Side-Chain Replacements in a Minibinder for a Bacterial Oxidoreductase

A methionine at the very start of the target chain marked the site, its flexible side chain meeting both a strand and a helix of the binder. The target was an oxidoreductase from Pseudomonadota, possibly a single domain of it, and the binder was a 64-residue miniprotein. All structures and outcomes here were computed, and none was confirmed by experiment.

Target sequence: MDILVNNSGVYEFASIDEITEEHFYRLFNINVLGTLLTTQAAAKHLGDGGSVINISSAVSRITPPNSAVYTGTKGAVDAITGSLARELGPRKIRVNAINPGLIETEGTKTANVVGSEMEQFIISQTPLGRSDQVQDIAPLAVFLASDDARWLTGETLIASDGLR

Starting binder sequence: MKEKFKVITEDLRAEFKDHRHVIFNFEGENISVEVQVGGKVFKVEADNVKEAVEAFDELYEKYA

Here is the predicted structure of the unmutated complex.
């Protein structure tokens, strides 16, 4: 096995007054535990020169309000990326994260993020003047999986048009 | 509204078609795994993380 991609994208926002145990466990069980369990399974088959790519989020750096659980899961994915990079490095397996900004997906539209005042604020703060698009992410993953990235492990690549 | 999350997976599949790759997708209640093993590509829908991992393990045991 050459490449593992963990694309954990459960998006739910709640204020501190609205957080529930069910909301916490659902997001953590998918975004954090899911990343660990899939990597645990794949690590049995990852060979020399293998590449693990975790889809995290720029929210781990932006830390917007009303997102403590979701942001927490992506902060955990960033930390796990670093820990596994050190653990798997002796096997010549690289582990990196891509941290996209706001992406138009089913999840973000369901949460009423796209087209919102929050989206307009994010766009106003970005040098490129738009939110991330799905097609902006795959080229970065290809780079991280390639030999051109052979010196990159434990990195979190913020791909949010400079928004941090 | 189109589900752009599936576009990430499809773009990655196209780019990694000549590599032995695995993609786990966990978007809301949509859980799937794509496994390229034994020269074939398998796509499996799963109800949860455990089932997605079990599907991966079974495909690798059978076709690796």
């Amino acid at each position: 096995m050459d490449i593992l991609v963990n694309n954990s994208g459960v998006y739910e926002f709640a204020s501190i007054d609205e957080i529930t145990e069910e909301h916490f466990y659902r997001l953590f069980n998918i975004n954090v535990l899911g990343t660990l369990l899939t990597t645990q399974a794949a690590a049995k088959h990852l060979g020399d020169g293998g590449s693990v790519i975790n889809i995290s989020s720029a929210v781990s750096r932006i830390t917007p309000p009303n997102s403590a659980v979701y942001t927490g899961t992506k902060g955990a994915v960033d930390a796990i990326t670093g820990s596994l990079a050190r653990e798997l490095g002796p096997r010549k397996i690289r582990v990196n994260a891509i941290n996209p900004g706001l992406i138009e997906t089913e999840g973000t539209k369901t949460a009423n993020v796209v087209g919102s005042e929050m989206e307009q604020f994010i766009i106003s703060q970005t040098p490129l003047g738009r939110s991330d698009q799905v097609q902006d992410i795959a080229p970065l993953a290809v780079f991280l999986a390639s030999d051109d990235a052979r010196w990159l492990t434990g990195e979190t690549l913020i791909a949010s048009d400079g928004l941090r | 509204m189109k589900e752009k999350f599936k576009v990430i997976t499809e773009d990655l599949r196209a780019e990694f078609k000549d590599h032995r790759h695995v993609i786990f997708n966990f978007e809301g209640e949509n859980i799937s795994v794509e496994v390229q093993v034994g020269g074939k590509v398998f796509k499996v829908e799963a109800d949860n993380v455990k089932e997605a991992v079990e599907a991966f393990d079974e495909l690798y045991e059978k076709y690796a």

The binder's first strand paired with the target's backbone from D2 to G9, and its two helices met the surrounding surface. Each design was made from the best one so far, called the baseline, and compared with it. Replacements were carried forward only when a design became the new baseline.

The first design carried R20→K/Y60→M. Binder R20, on the first strand, touched target M1 and formed a salt bridge with D2, while binder Y60, on the second helix, lay against target M1 and H45. Benchmarked against the baseline, the variant ranked higher for predicted binding and took its place. K20 kept the backbone hydrogen bonds but lost the salt bridge, M60 kept the tyrosine's partners, and binder H21 gained contact with target I3. The salt bridge therefore seemed dispensable, although neither replacement could be credited alone.

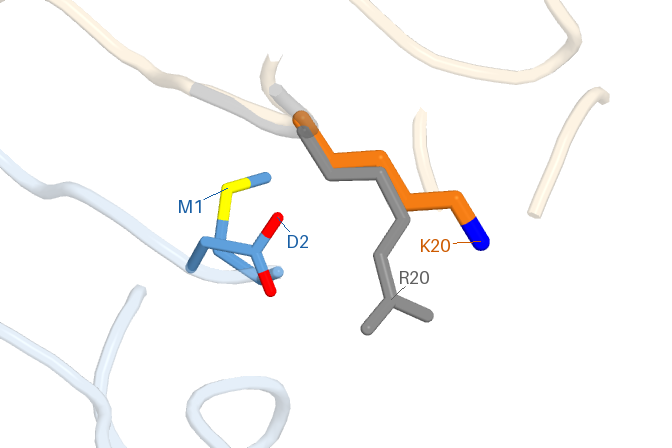
R20→K beside target M1 and D2, with the old side chain in gray, the new one in orange and target residues in blue. Each close-up shows one of several predicted models, with close polar atoms joined by dashes; some don't hold up in repeat predictions, and the text doesn't count them.

E29→Q removed the charge from a binder loop residue that had no steady contact with the target. The modelled interaction kept about the strength of the baseline, which stayed as it was. Q29 found no partner either, so charge at this position probably mattered little.

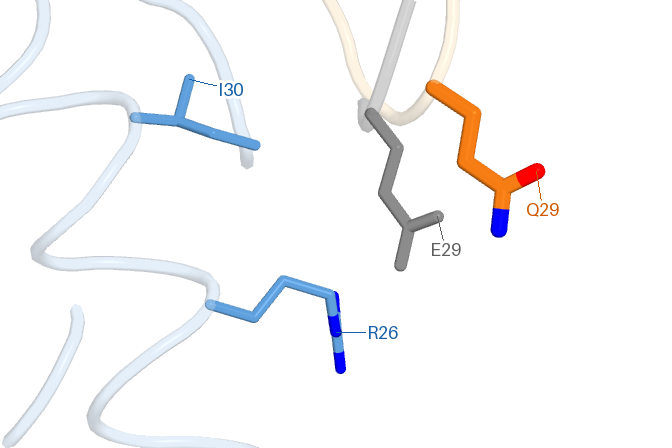
E29→Q with target R26 and I30.

F24→I changed a first-strand residue whose ring rested on target L4 and T38 and whose backbone hydrogen-bonded to target V5 and N7. The variant was predicted to bind far worse. I24 retained the backbone bonds and the contact with T38 but no longer reached target L4. The shorter side chain probably left a gap between the target's strand and helix, which a new salt bridge from binder D57 to target K44 did not offset.

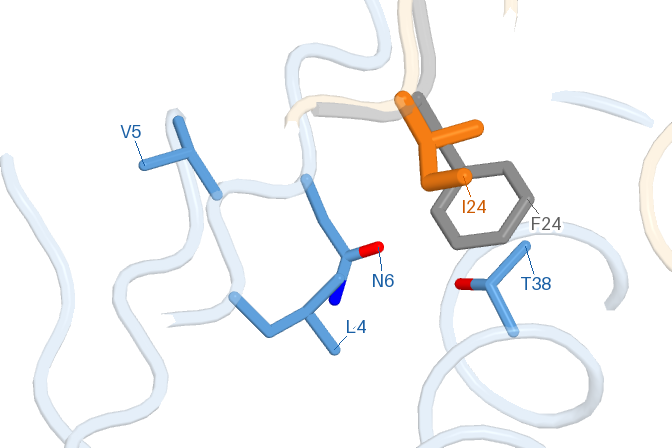
F24→I among target L4, V5, N6 and T38.

In H19→Q/F56→I, the binder's loop histidine had touched target I3, and its second-helix phenylalanine had spanned target M1, A41, A42 and H45. Computed against the baseline, the outcome was strongly negative for binding. Q19 still touched I3, but I56 exchanged all the ring's partners for target T38, and binder F26 lost its backbone bond to target G9. A short, branched side chain plausibly filled the ring's space poorly, though the loop replacement may have shared the blame.

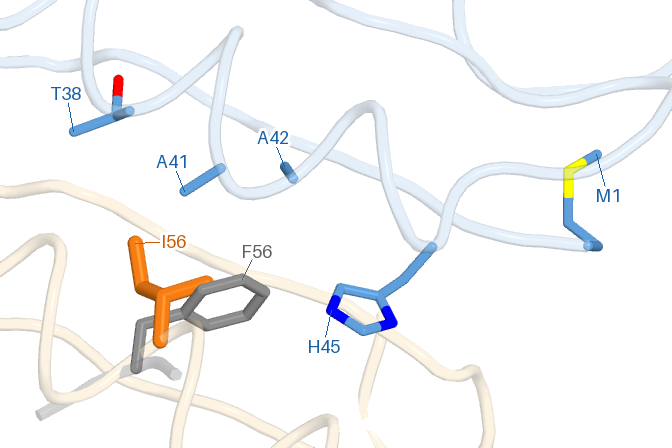
F56→I with target M1, T38, A41, A42 and H45.

K4→R/F56→L altered that same phenylalanine along with a first-helix lysine that touched target T105. Introduced into the baseline, the pair produced a loss in predicted binding. R4 shifted to target I103, while L56 held target A41, A42 and H45 but let go of the target's M1. Binder D57 gained polar contacts with target K44 and H45. Insufficient reach toward the methionine was one possible cause, but the two replacements could not be separated.

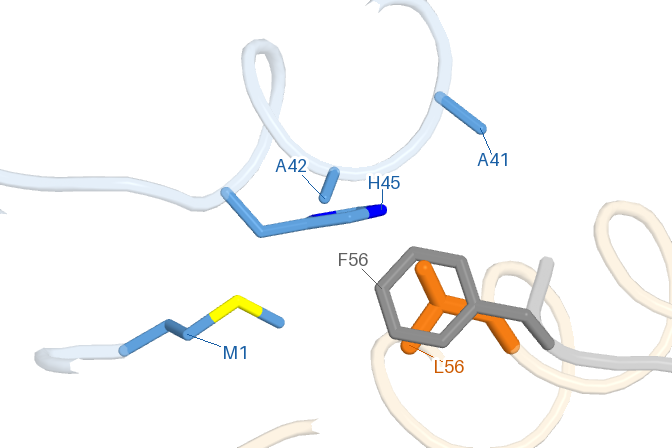
F56→L with target M1, A41, A42 and H45.

K17→P placed a proline in the binder loop before the first strand, where the lysine had no lasting target contact. Set against the baseline, this design ranked higher for predicted binding and became the new baseline. P17 also stayed clear of the target, but the first helix's contacts shifted: binder I8 gained target A138, and binder L12 moved from target V5 and A138 to I3 and V142. Binder F26 lost its backbone bond to target G9. Proline restricts backbone motion, so it may have helped by shaping the loop and reseating the helix.

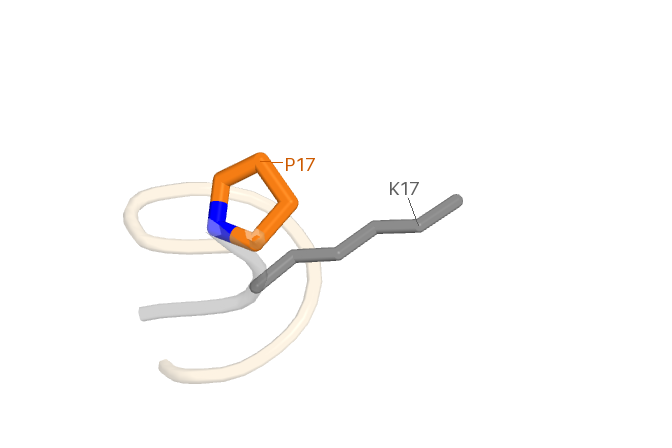
K17→P, with the old binder laid onto the new pose and no target residue near enough to draw.

H19→G removed a side chain from the same loop, one that now lay against target D2. The predicted interaction lost a great deal of strength against the baseline. The variant could not be placed reliably on the target, so there were no new contacts to interpret. Glycine may have loosened the entry to the pairing strand as well as removing local packing.

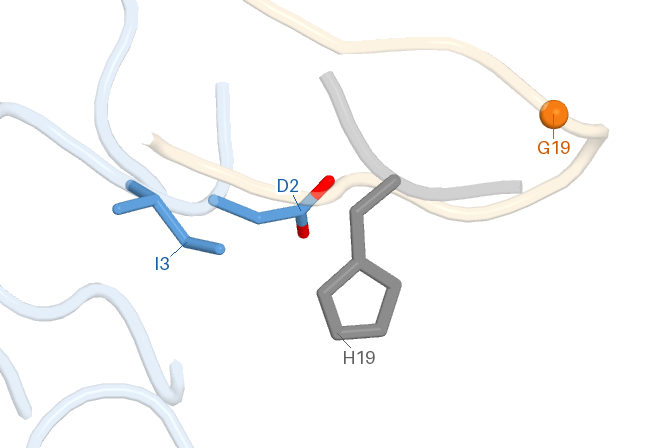
H19→G near target D2 and I3, with the variant laid onto the earlier design's pose.

H19→K gave that position, again starting from contact with target D2, a long, positively charged side chain. The variant was expected to bind about as well, and histidine stayed. K19 rested on target D2 and I3, while the salt bridge between binder D57 and target K44 disappeared. Taken with the glycine result, this suggested that the position needed a side chain, though not necessarily a ring.

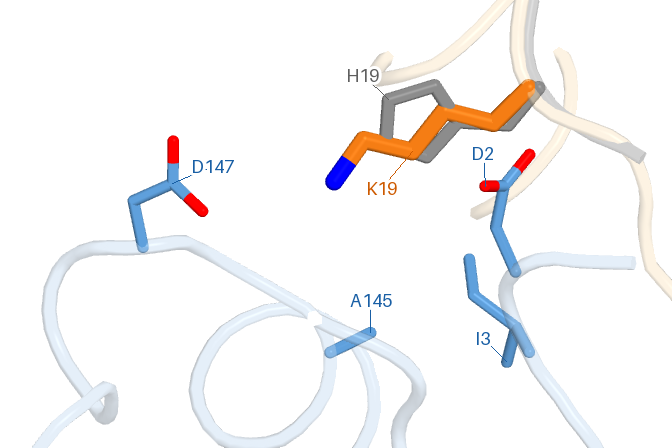
H19→K with target D2, I3, A145 and D147.

V7→A trimmed a first-helix residue that sat against target V134 and A138. The computed outcome was positive for binding, and this design became the baseline. A7 only grazed those residues, but the neighbouring binder I8 gained target V5 and A141, while binder V49 lost target G34. Alanine is small and favors helices, so it may have let the helix settle and the isoleucine reach further into the site.

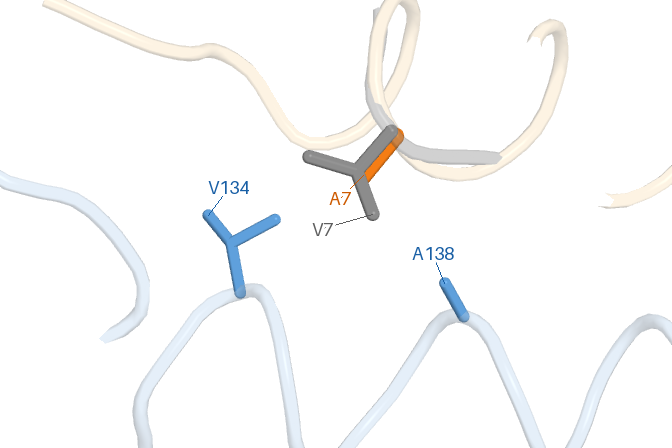
V7→A facing target V134 and A138.

V22→L lengthened a first-strand residue that touched target M1 and L4 and made backbone bonds with target I3 and V5. Placed in the baseline, it produced a loss in modelled binding. L22 kept those bonds and the target L4 contact but traded target M1 for A42. Binder K20 also lost that methionine, and binder I8 lost target V5. Valine suits strands well, and the larger leucine probably disturbed an already close fit.

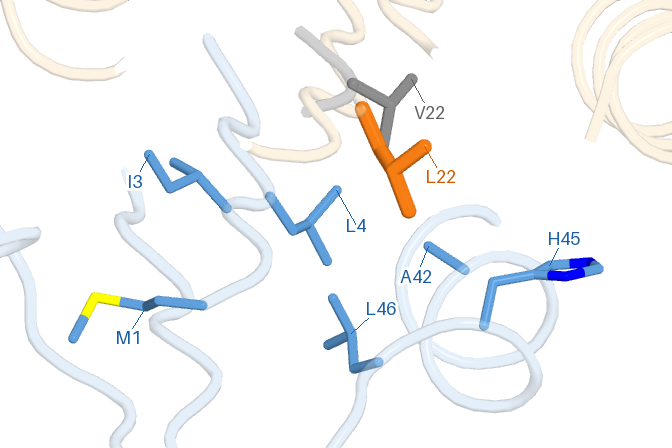
V22→L among target M1, I3, L4, A42, H45 and L46.

D11→E extended a first-helix aspartate that only brushed target A138, P139 and V142. Compared with the baseline, the variant ranked about equally for predicted binding and was not kept. E11 settled against A138, and binder I8 gained target I55, but these additions apparently contributed little.

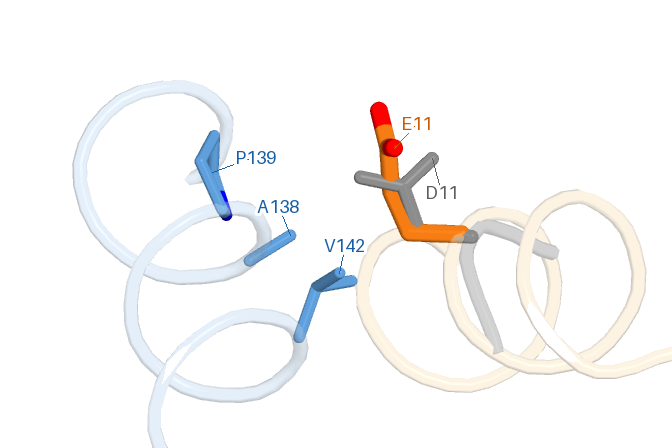
D11→E with target A138, P139 and V142.

V49→T put a hydroxyl on a second-helix residue that leaned on target L37. The modelled interaction held roughly the baseline's strength, and valine remained. T49 still touched L37, and binder V53 picked up target T38. Threonine has nearly the shape of valine, which seemed sufficient here.

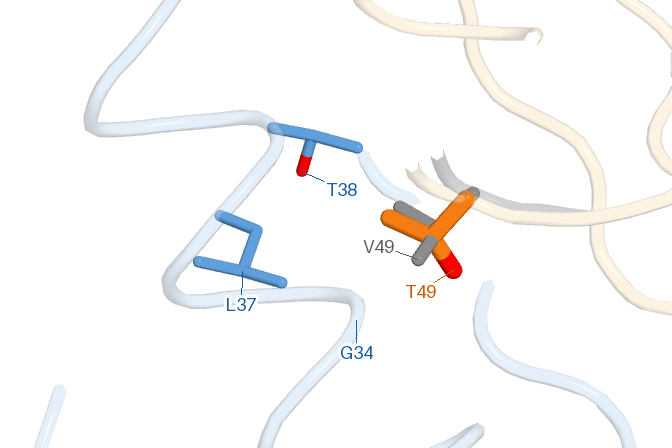
V49→T beside target G34, L37 and T38.

K4→L/I23→V changed the first-helix lysine, by now resting on target V134, and a strand isoleucine that touched target V5. The variant was predicted to bind better and became the baseline. Binder L4 reached target I137 as well as V134, and V23 retained V5. Binder I8 gained target I55, and target V142 exchanged binder L12 for D11. Leucine plausibly suited this nonpolar patch better than a charged lysine, but neither replacement was tested alone.

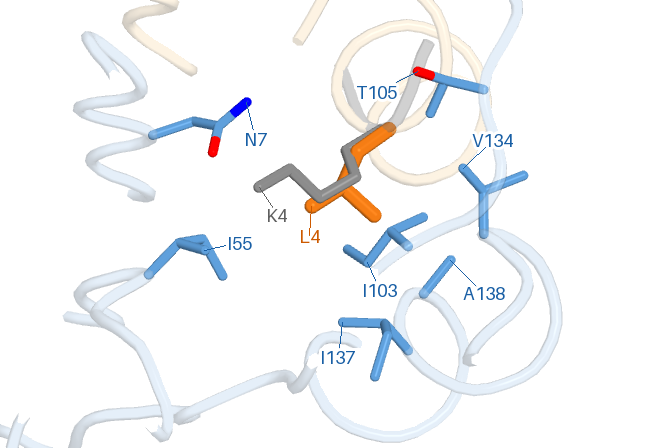
K4→L with target residues including I55, V134, I137 and A138.

F16→M replaced a binder loop ring that covered target I3, V142, A145 and S146. Computed against the baseline, the result was flat for binding, so phenylalanine stayed. M16 reached the same partners, suggesting that this patch called for nonpolar bulk without requiring an aromatic ring.

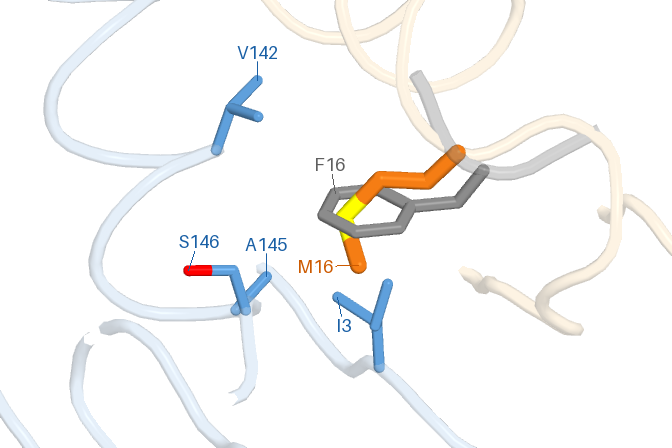
F16→M among target I3, V142, A145 and S146.

F5→L changed a first-helix residue that by this point made only glancing contact with target N7. Introduced into the baseline, it produced a drop in predicted binding. L5 made fuller contact with N7, yet binder A7 lost target V134 and binder I8 lost target V5 and I55. The phenylalanine may have helped position the helix, a role its own target contacts would not have revealed.

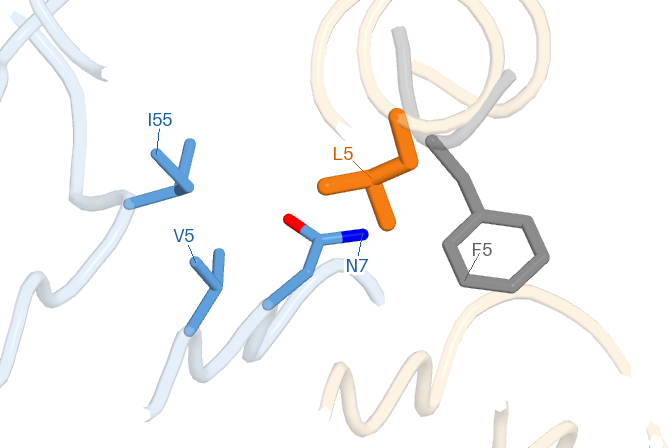
F5→L with target V5, N7 and I55.

E15→I exchanged a charged first-helix residue lying on target V142 for a nonpolar one. Benchmarked against the baseline, the design ranked about level for predicted binding and was set aside. I15 touched the same valine and nothing further, so greater hydrophobicity apparently offered no net benefit here.

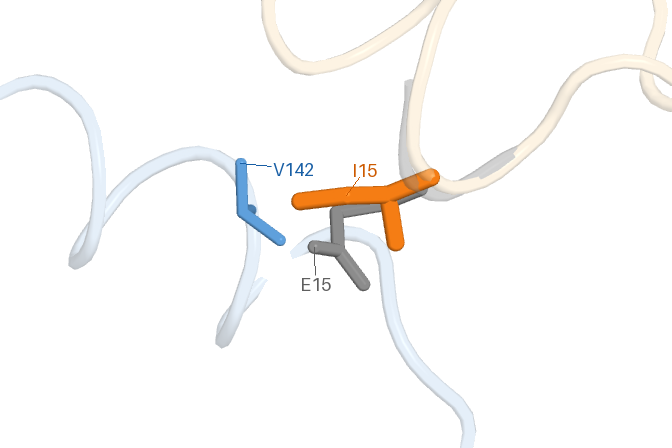
E15→I next to target V142.

F56→M changed the binder ring that lay across target M1, A41, A42 and H45. The computed interaction stayed close to the baseline in strength, and phenylalanine was retained. M56 lost H45 but kept the rest. Unlike isoleucine and leucine, it still reached target M1, which supported the inference that reach mattered more than aromaticity, although those earlier designs each carried a second replacement.

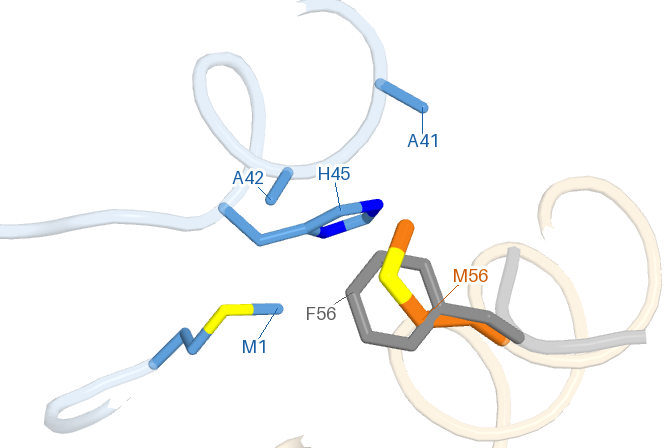
F56→M with target M1, A41, A42 and H45.

L4→F/F5→Y enlarged adjacent first-helix residues, the leucine touching target V134 and I137 and the phenylalanine skimming target N7. The variant was predicted to bind worse. F4 added target N7 and I55 to the leucine's partners, and Y5 still only skimmed N7. However, binder I8 lost I55, and binder E3 lost both target T105 and its hydrogen bond to the backbone of target E106. The added bulk may have displaced useful neighbours, with either replacement potentially responsible.

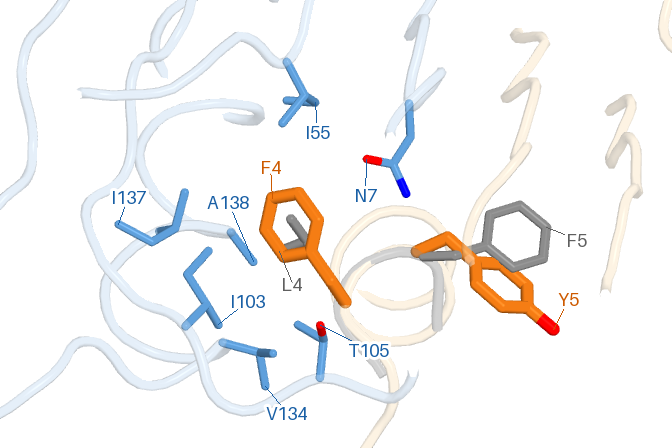
L4→F/F5→Y with target residues including N7, I55, T105, V134 and I137.

The best design overall carried K4→L/V7→A/K17→P/R20→K/I23→V/Y60→M. It ranked far above the starting binder for predicted binding, and its interface was modelled with confidence.

Final binder sequence: MKELFKAITEDLRAEFPDHKHVVFNFEGENISVEVQVGGKVFKVEADNVKEAVEAFDELMEKYA

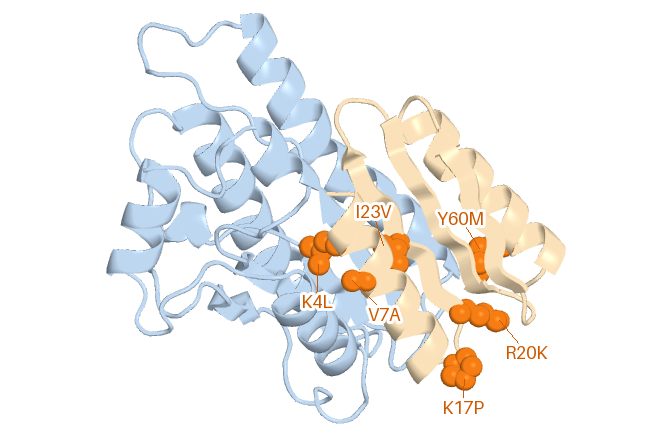
The whole final complex, with the target in pale blue, the binder in pale orange and side chains that differ from the start as orange spheres.

The predictions favored a binder whose residues 20 to 26 paired with the target's backbone from D2 to G9, with a compact valine at 22 and a phenylalanine at 24 spanning target L4 and T38. Binder F26 also packed broadly, though it was never varied. On the second helix, position 56 did best with phenylalanine or methionine, long enough to reach target M1 as well as A41 and A42. Either residue also served at binder position 16.

On the first helix, the favored arrangement had leucine at 4, phenylalanine at 5 and a small alanine at 7, with I8 seated against target V5, I55, A138 and A141. The following loop favored proline at 17 and accepted histidine or lysine at 19, while binder positions 11, 15, 29 and 49 tolerated the replacements tried. The predictions argued against glycine at 19, leucine at 5 or 22, isoleucine at 24 and, less certainly, shorter branched residues at 56 or extra bulk at 4 and 5 together.